Mutating a minibinder against a bacterial peptidase domain

The target is a peptidase S24/S26A/S26B/S26C domain-containing protein from a Gammaproteobacteria bacterium.

Target sequence: MQKDFDKGGCEARAPYVLMVQGDIMEPEFQDGAVIIVDPALPHTHGAYVVADYEGETYFRLFELRDNQMWLVATNKKHVDIEIISQLEVRGVVTQQARSRKLGIKKARHYIKGYEESIAEKEN

Starting binder sequence: SDSAVQDIPSLLAELEEMENDFLDALEYLKENASESERESNRLRRESLREFFRMIREIVERAGSGSPEVREFVKSLIREFVNFPVDAQ

All structures and binding changes here come from a prediction model, not from laboratory measurements.

1. What do N32R and R78Y do to the starting binder, our first reference? N32 grazes the target's I118 and E122, while R78 lies against its Q21 and hydrogen-bonds to it. The mutant ranks far higher and becomes the reference. In a shifted pose, R32 forms a salt bridge with the target's D38, hydrogen-bonds to Y114 and rests on Y114 and I118, while Y78 covers M19 and Q21. Longer reach at 32 and a ring against methionine could both help.

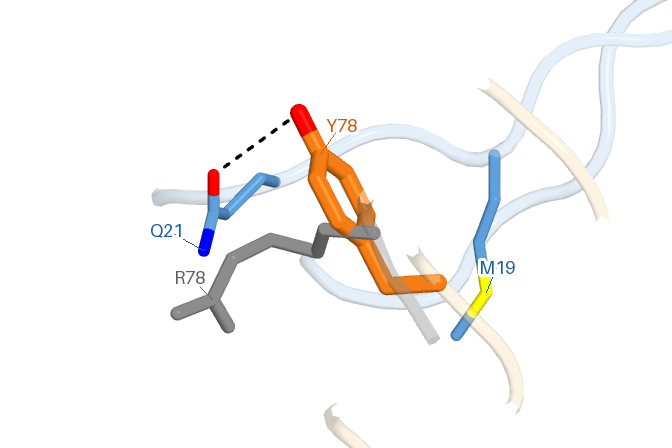
R78Y beside the target's M19 and Q21, with the old side chain gray, the new one orange and target residues blue. In every panel, a dashed line is a polar contact in that particular model; the text counts only contacts that most of the models share.

2. Do the conservative mutations D24E and R38K matter? In the reference, neither binder residue has a lasting hold on the target. The rank is about the same, so the reference stays. E24 just brushes the target's R98 and K38 finds no partner, so keeping the charges apparently changes little.

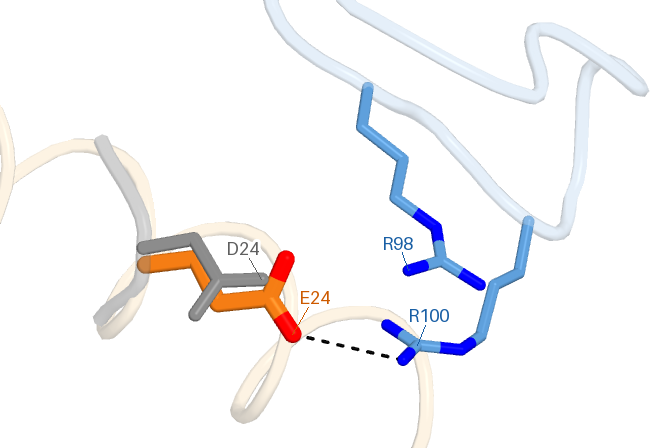
D24E with the target's R98 and R100.

3. What if D24E is paired with R44K instead? R44, like D24, makes no consistent contact with the target. Predicted affinity is essentially unchanged, and neither mutation is kept. Again E24 only skims the target's R98, and K44 stays unengaged. The extra length of glutamate seems to buy nothing here.

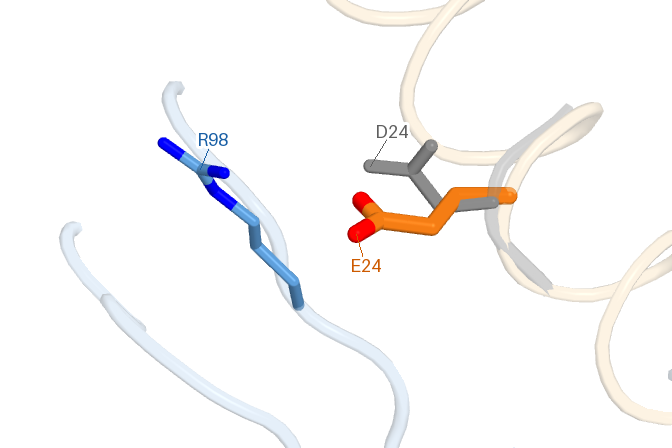
D24E near the target's R98.

4. How does the binder respond to L29M with N82S? L29 sits against the target's P15, Y16 and I36; N82 touches its L18 and M19 and hydrogen-bonds to the M19 backbone. The calculation strongly disfavors this mutant, and it is dropped. The model cannot place it reliably, so there are no new contacts to read. Methionine may fit less snugly than branched leucine, or serine may be too short to reach the backbone.

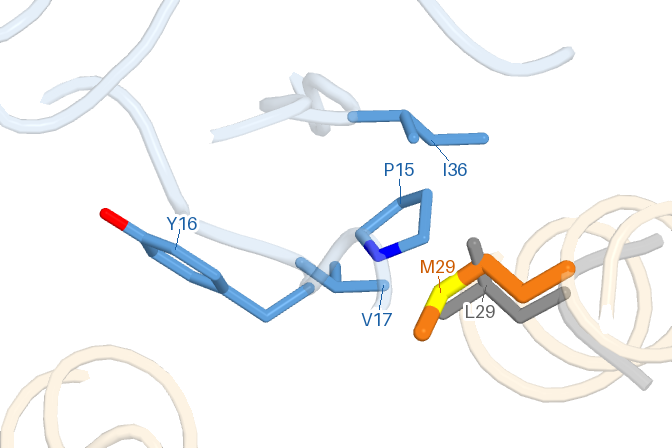
L29M among the target's P15, Y16, V17 and I36.

5. What comes of S34E, R38K and N41Y, at binder positions that have no regular contact with the target? The mutant is superior by the score, and all three mutations enter the reference. Of the three, only Y41 engages the target, hydrogen-bonding to the P15 backbone. The pose also shifts, bringing the binder's M18 against the target's K101 and the binder's D21 against S99 and R100. Tyrosine's reach is a plausible contributor, but its effect is not isolated.

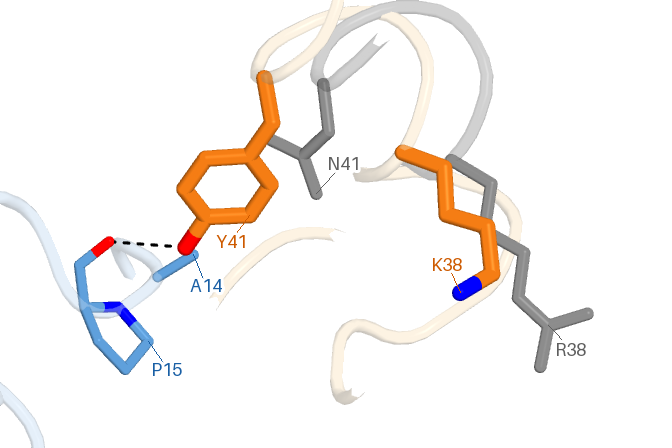
N41Y and R38K with the target's A14 and P15.

6. What happens when D24L and Y28F make helix 1 more hydrophobic? D24 now has a salt bridge with the target's R100, and Y28 contacts its I36 and Q95 while hydrogen-bonding to Q95 and E115. Predicted affinity decreases sharply, and the reference stands. L24 leans on the target's R98 and F28 on Q95 and I118, but neither side chain can make the old polar bonds. The binder's D21 also lets go of R100. Nonpolar contact seems a poor substitute along this polar stretch.

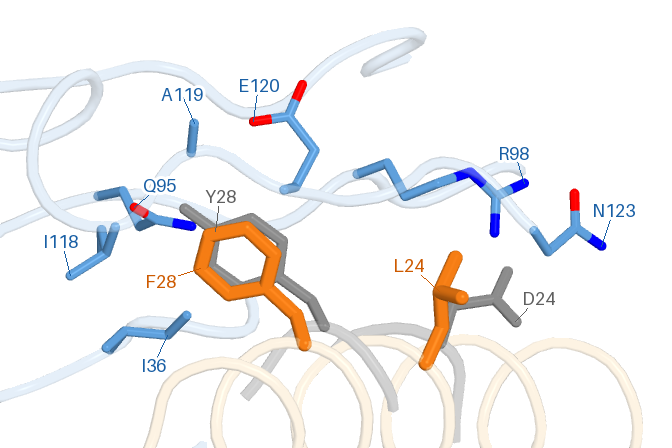
Y28F and D24L with target residues including I36, Q95, R98 and I118.

7. And what of the smaller side chains in L26V and Y28H? L26 rests on the target's V17, and Y28 still spans its I36, Q95 and E115. This mutant ranks about level with the reference, which is retained. V26 only grazes V17, and H28 keeps just the hydrogen bond to Q95. That suggests a polar ring reaching Q95 is enough at 28, and that 26 has some slack.

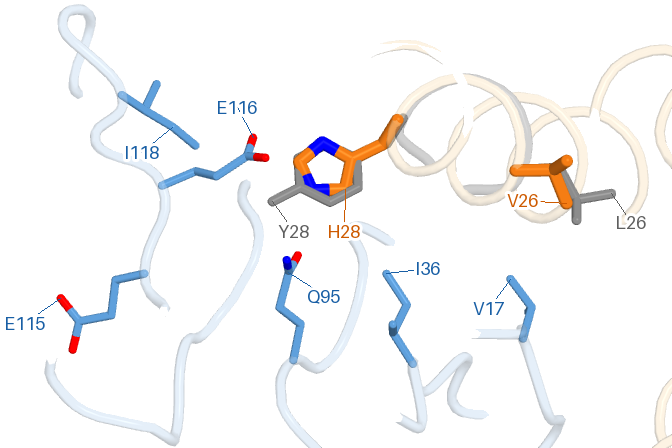
Y28H and L26V with target residues including V17, I36, Q95 and E115.

8. How do the tyrosines of N20Y and E37Y fare? N20 is at the fringe of the target's R100, and E37 touches its A14. The mutant ranks better and takes over as the reference. Y20 lies against R100, and Y37 covers the target's E11 and A14. The binder's V85 also meets the target's Y16, although the binder's D21 and D24 lose their salt bridges to R100. Aromatic rings often sit well against arginine, and removing E37 may ease repulsion from E11.

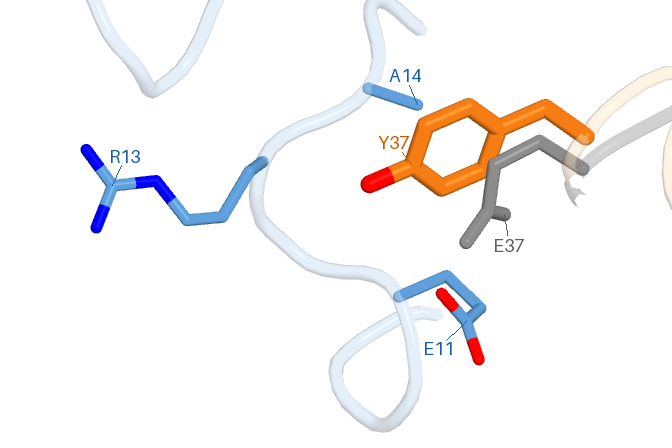
E37Y beside the target's E11, R13 and A14.

9. What follows from Y28E and L29S? Y28 bonds to the target's Q95 and E115 and touches I36, while L29 nestles among its P15, Y16, V17 and I36. The result is far inferior by the score and is set aside. E28 scarcely reaches Q95, and S29 retains only I36. As the pose shifts, the binder's E14, E17 and M18 stop resting on the target's K101. Stripping bulk from this largely hydrophobic patch probably unseats helix 1.

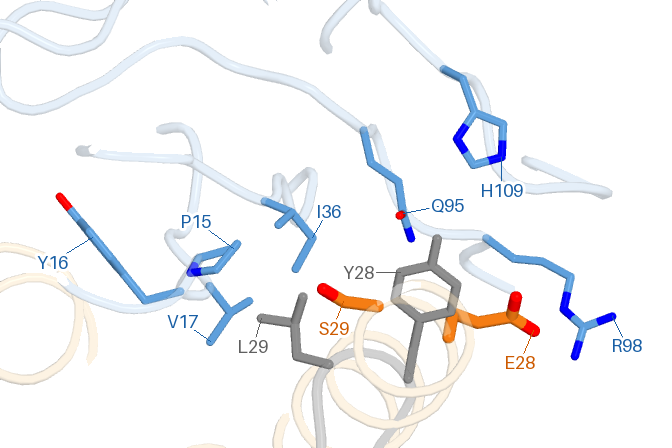
Y28E and L29S with target residues including P15, Y16, V17, I36 and Q95.

10. Where do E14P, Y37S and N82D lead? E14 forms a salt bridge with the target's K101, Y37 covers its E11 and A14, and N82 touches its L18 and bonds to the M19 backbone. The mutant ranks much lower and is not kept. The pose moves, P14 and S37 lose their hold, and D82 trades the backbone bond for a salt bridge with the target's R90. That new pairing apparently cannot offset the losses, and proline may also distort helix 1.

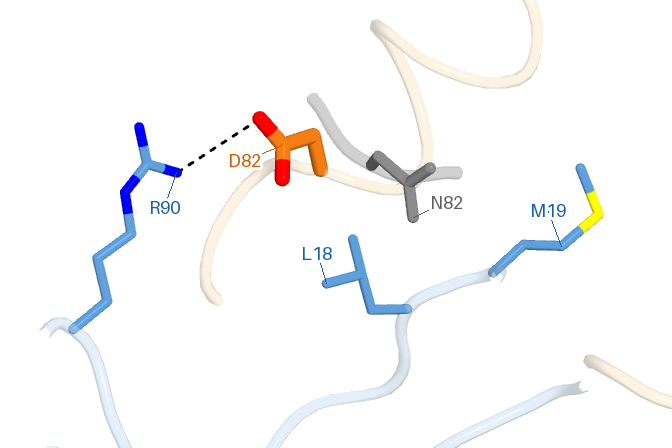
N82D with the target's L18, M19 and R90.

11. What is the effect of reversing a charge with D21K, alongside D24E? D21 hydrogen-bonds to the target's S99 and to the backbone of R100 and K101; D24 now pairs with its R98. Predicted affinity decreases steeply, so the reference is unchanged. K21 touches the target's V34 and still bonds to S99, but the backbone bonds vanish, while E24 keeps its salt bridge. Since D24E was neutral in earlier mutants, lysine is the likelier cause: it cannot accept hydrogen bonds from backbone amides, and it brings positive charge to a basic loop.

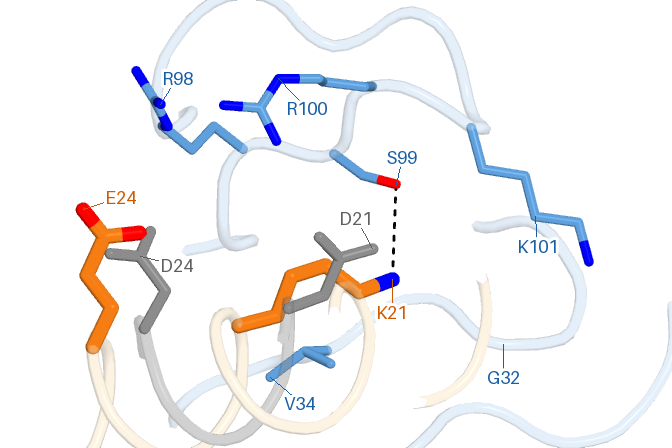
D21K and D24E with target residues including V34, R98, S99, R100 and K101.

12. How about the arginines of D21R, Y41R and P84R? D21 holds the target's S99 to K101 loop, Y41 bonds to its P15 backbone, and P84 lightly touches its R90. This mutant ranks far worse and is discarded. No trustworthy arrangement of the complex emerges. Positive charge at 21 is again a suspect, though R84 could also be repelled by the target's R90.

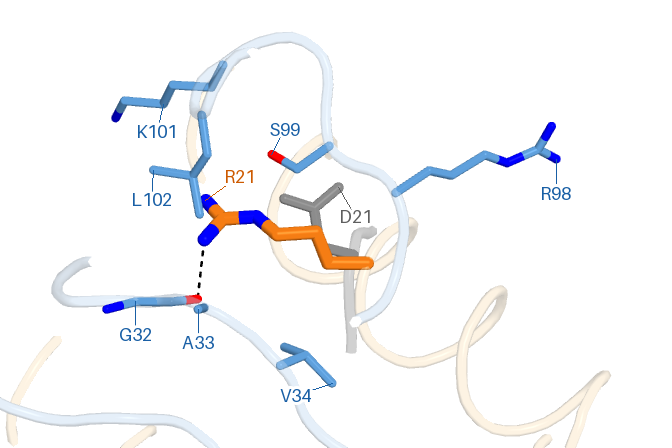
D21R with target residues including V34, R98, S99 and K101.

13. What if Y78R restores the original arginine, together with E17A? E17 rests on the target's K101, while Y78 covers its M19 and Q21 and now hydrogen-bonds to D31. The calculation disfavors the pair, and the reference holds. In a shifted pose, A17 touches the target's R100 and K101, and R78 keeps M19 and Q21 while forming a salt bridge with D31. However, the binder's K74 loses its own bridge to D31, and the binder's L29 leaves the target's V17. Arginine may merely displace an existing partner.

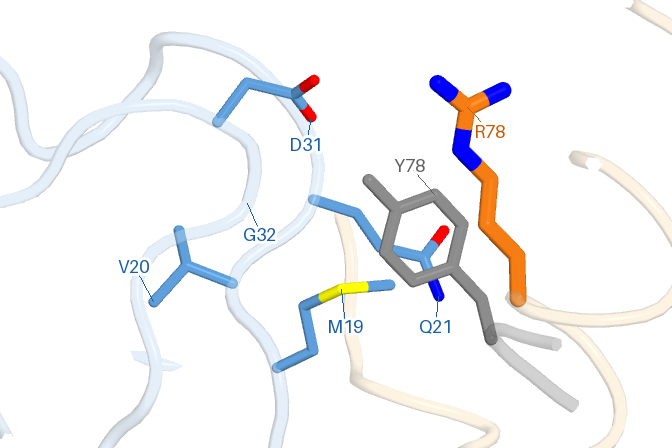
Y78R with target residues including M19, Q21 and D31.

14. Does Y78R behave differently with Y20E? Y20 lies along the target's R100, and Y78 contacts its M19, Q21 and D31. The mutant ranks lower, and neither mutation is carried forward. The binder's E20, D21 and D24 all form salt bridges with R100, yet D21 loses its hydrogen bond to the target's S99. R78 stays on M19 and bonds to Q21 instead of D31. Two declines with R78 suggest that tyrosine suits this spot better, though neither tests it alone.

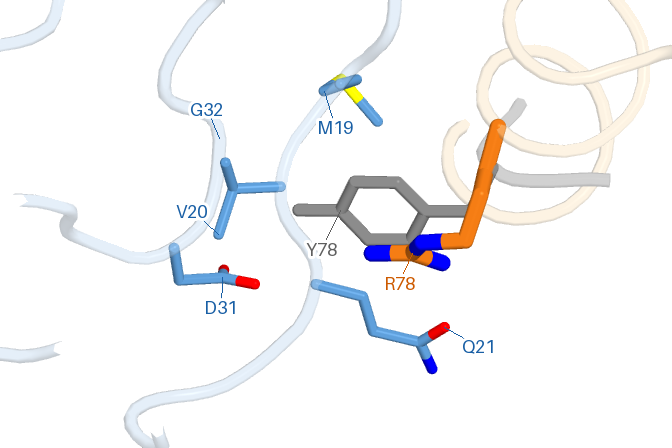
Y78R, from the mutant with Y20E, near the target's M19, Q21 and D31.

15. What do E34A and F83E change? Both sit in binder loops, without persistent contact with the target. The rank hardly moves, and the reference remains. Neither new side chain engages the target, which probably explains why such different chemistry is tolerated.

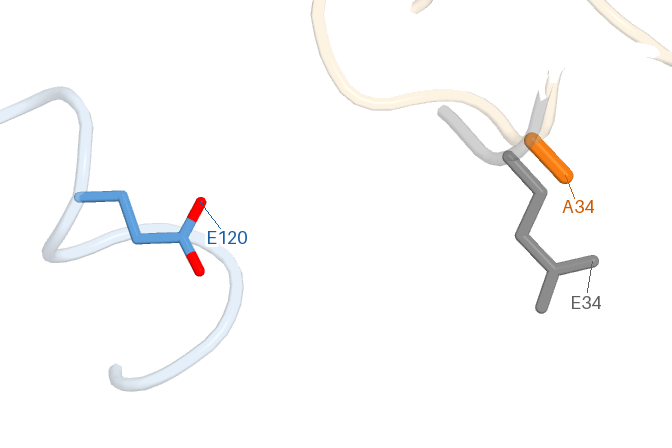
E34A with the target's E120.

16. What about E34Q with Y41L? E34 has no fixed partner, whereas Y41 hydrogen-bonds to the target's P15 backbone. By the score, the mutant is on a par with the reference and does not replace it. Neither Q34 nor L41 holds the target, but the binder's Y37 takes over the bond to P15. One tyrosine seems able to stand in for the other.

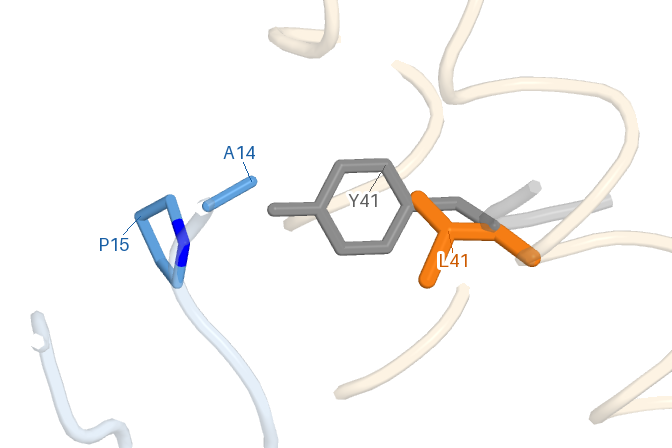
Y41L beside the target's A14 and P15.

17. How are F22M and K74Y received? F22 lies across the target's V17, L18 and M19; K74 pairs with its D31 but also sits near the like-charged K101. Predicted affinity stays about the same, so we keep the reference. M22 contacts the target's V17, M19 and V34, and Y74 merely brushes K101. Methionine apparently supplies enough hydrophobic bulk, while at 74 a lost attraction and a lost repulsion may cancel.

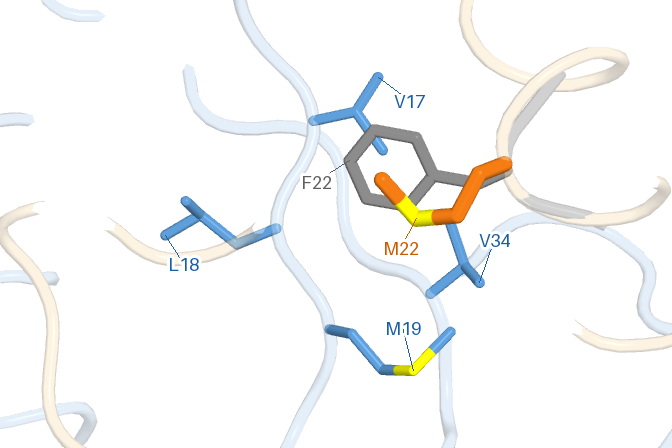
F22M among the target's V17, L18, M19 and V34.

18. What happens with F22P and Y41E? F22 covers the target's V17 to M19 strand, and Y41 bonds to its P15 backbone. The mutant is heavily disfavored by the calculation and is rejected. Its placement is too uncertain to show contacts. Proline likely disrupts helix 1 and removes hydrophobic cover, although a penalty from glutamate at 41 cannot be excluded.

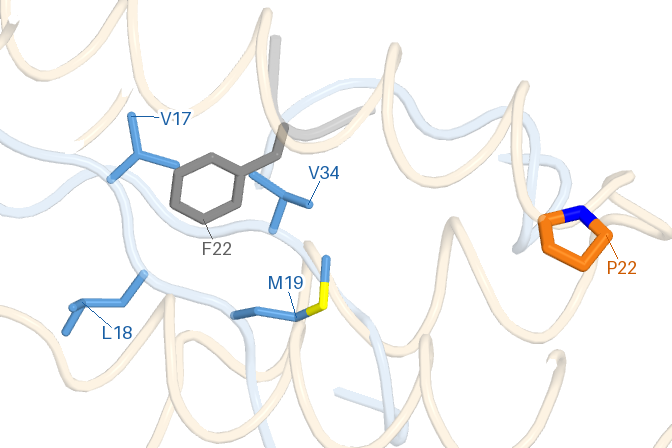
F22P, laid onto the reference's pose, with the target's V17, L18, M19 and V34.

The best design overall is mutant 8, carrying N20Y, N32R, S34E, E37Y, R38K, N41Y and R78Y. It ranks far higher than the start, and its interface is predicted with confidence.

Final binder sequence: SDSAVQDIPSLLAELEEMEYDFLDALEYLKERAEESYKESYRLRRESLREFFRMIREIVERAGSGSPEVREFVKSLIYEFVNFPVDAQ

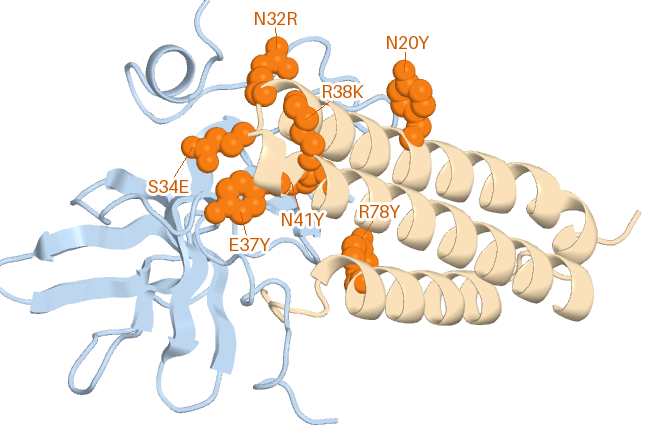
The final complex, with the target pale blue, the binder pale orange and side chains that differ from the start as orange spheres.

So what does this target want? The predictions favor hydrophobic cover over its P15 to M19 stretch and I36, supplied by the binder's M18, F22, A25, L26 and L29; methionine at 22 and valine at 26 are tolerated. They favor a polar ring at binder position 28, tyrosine or histidine, bonding to the target's Q95, and asparagine at 82 for the target's M19 backbone. The target's basic R98 to K101 loop is best met by acidic binder residues at 14, 21 and 24, with D21 reaching the backbone.

Around this core, the predictions favor binder tyrosines: 20 against the target's R100, 78 over M19 and Q21, and 37 or 41 near A14 and P15. The binder's R32 does not keep its early contacts in the final model, and positions 34, 38, 44 and 83 appear permissive.

The calculations argue against positive charge at binder position 21, proline in helix 1, removing the polar groups at 24 and 28 together, and replacing L29 or N82. Each warning comes from combined mutations, so the share of any single residue remains an inference.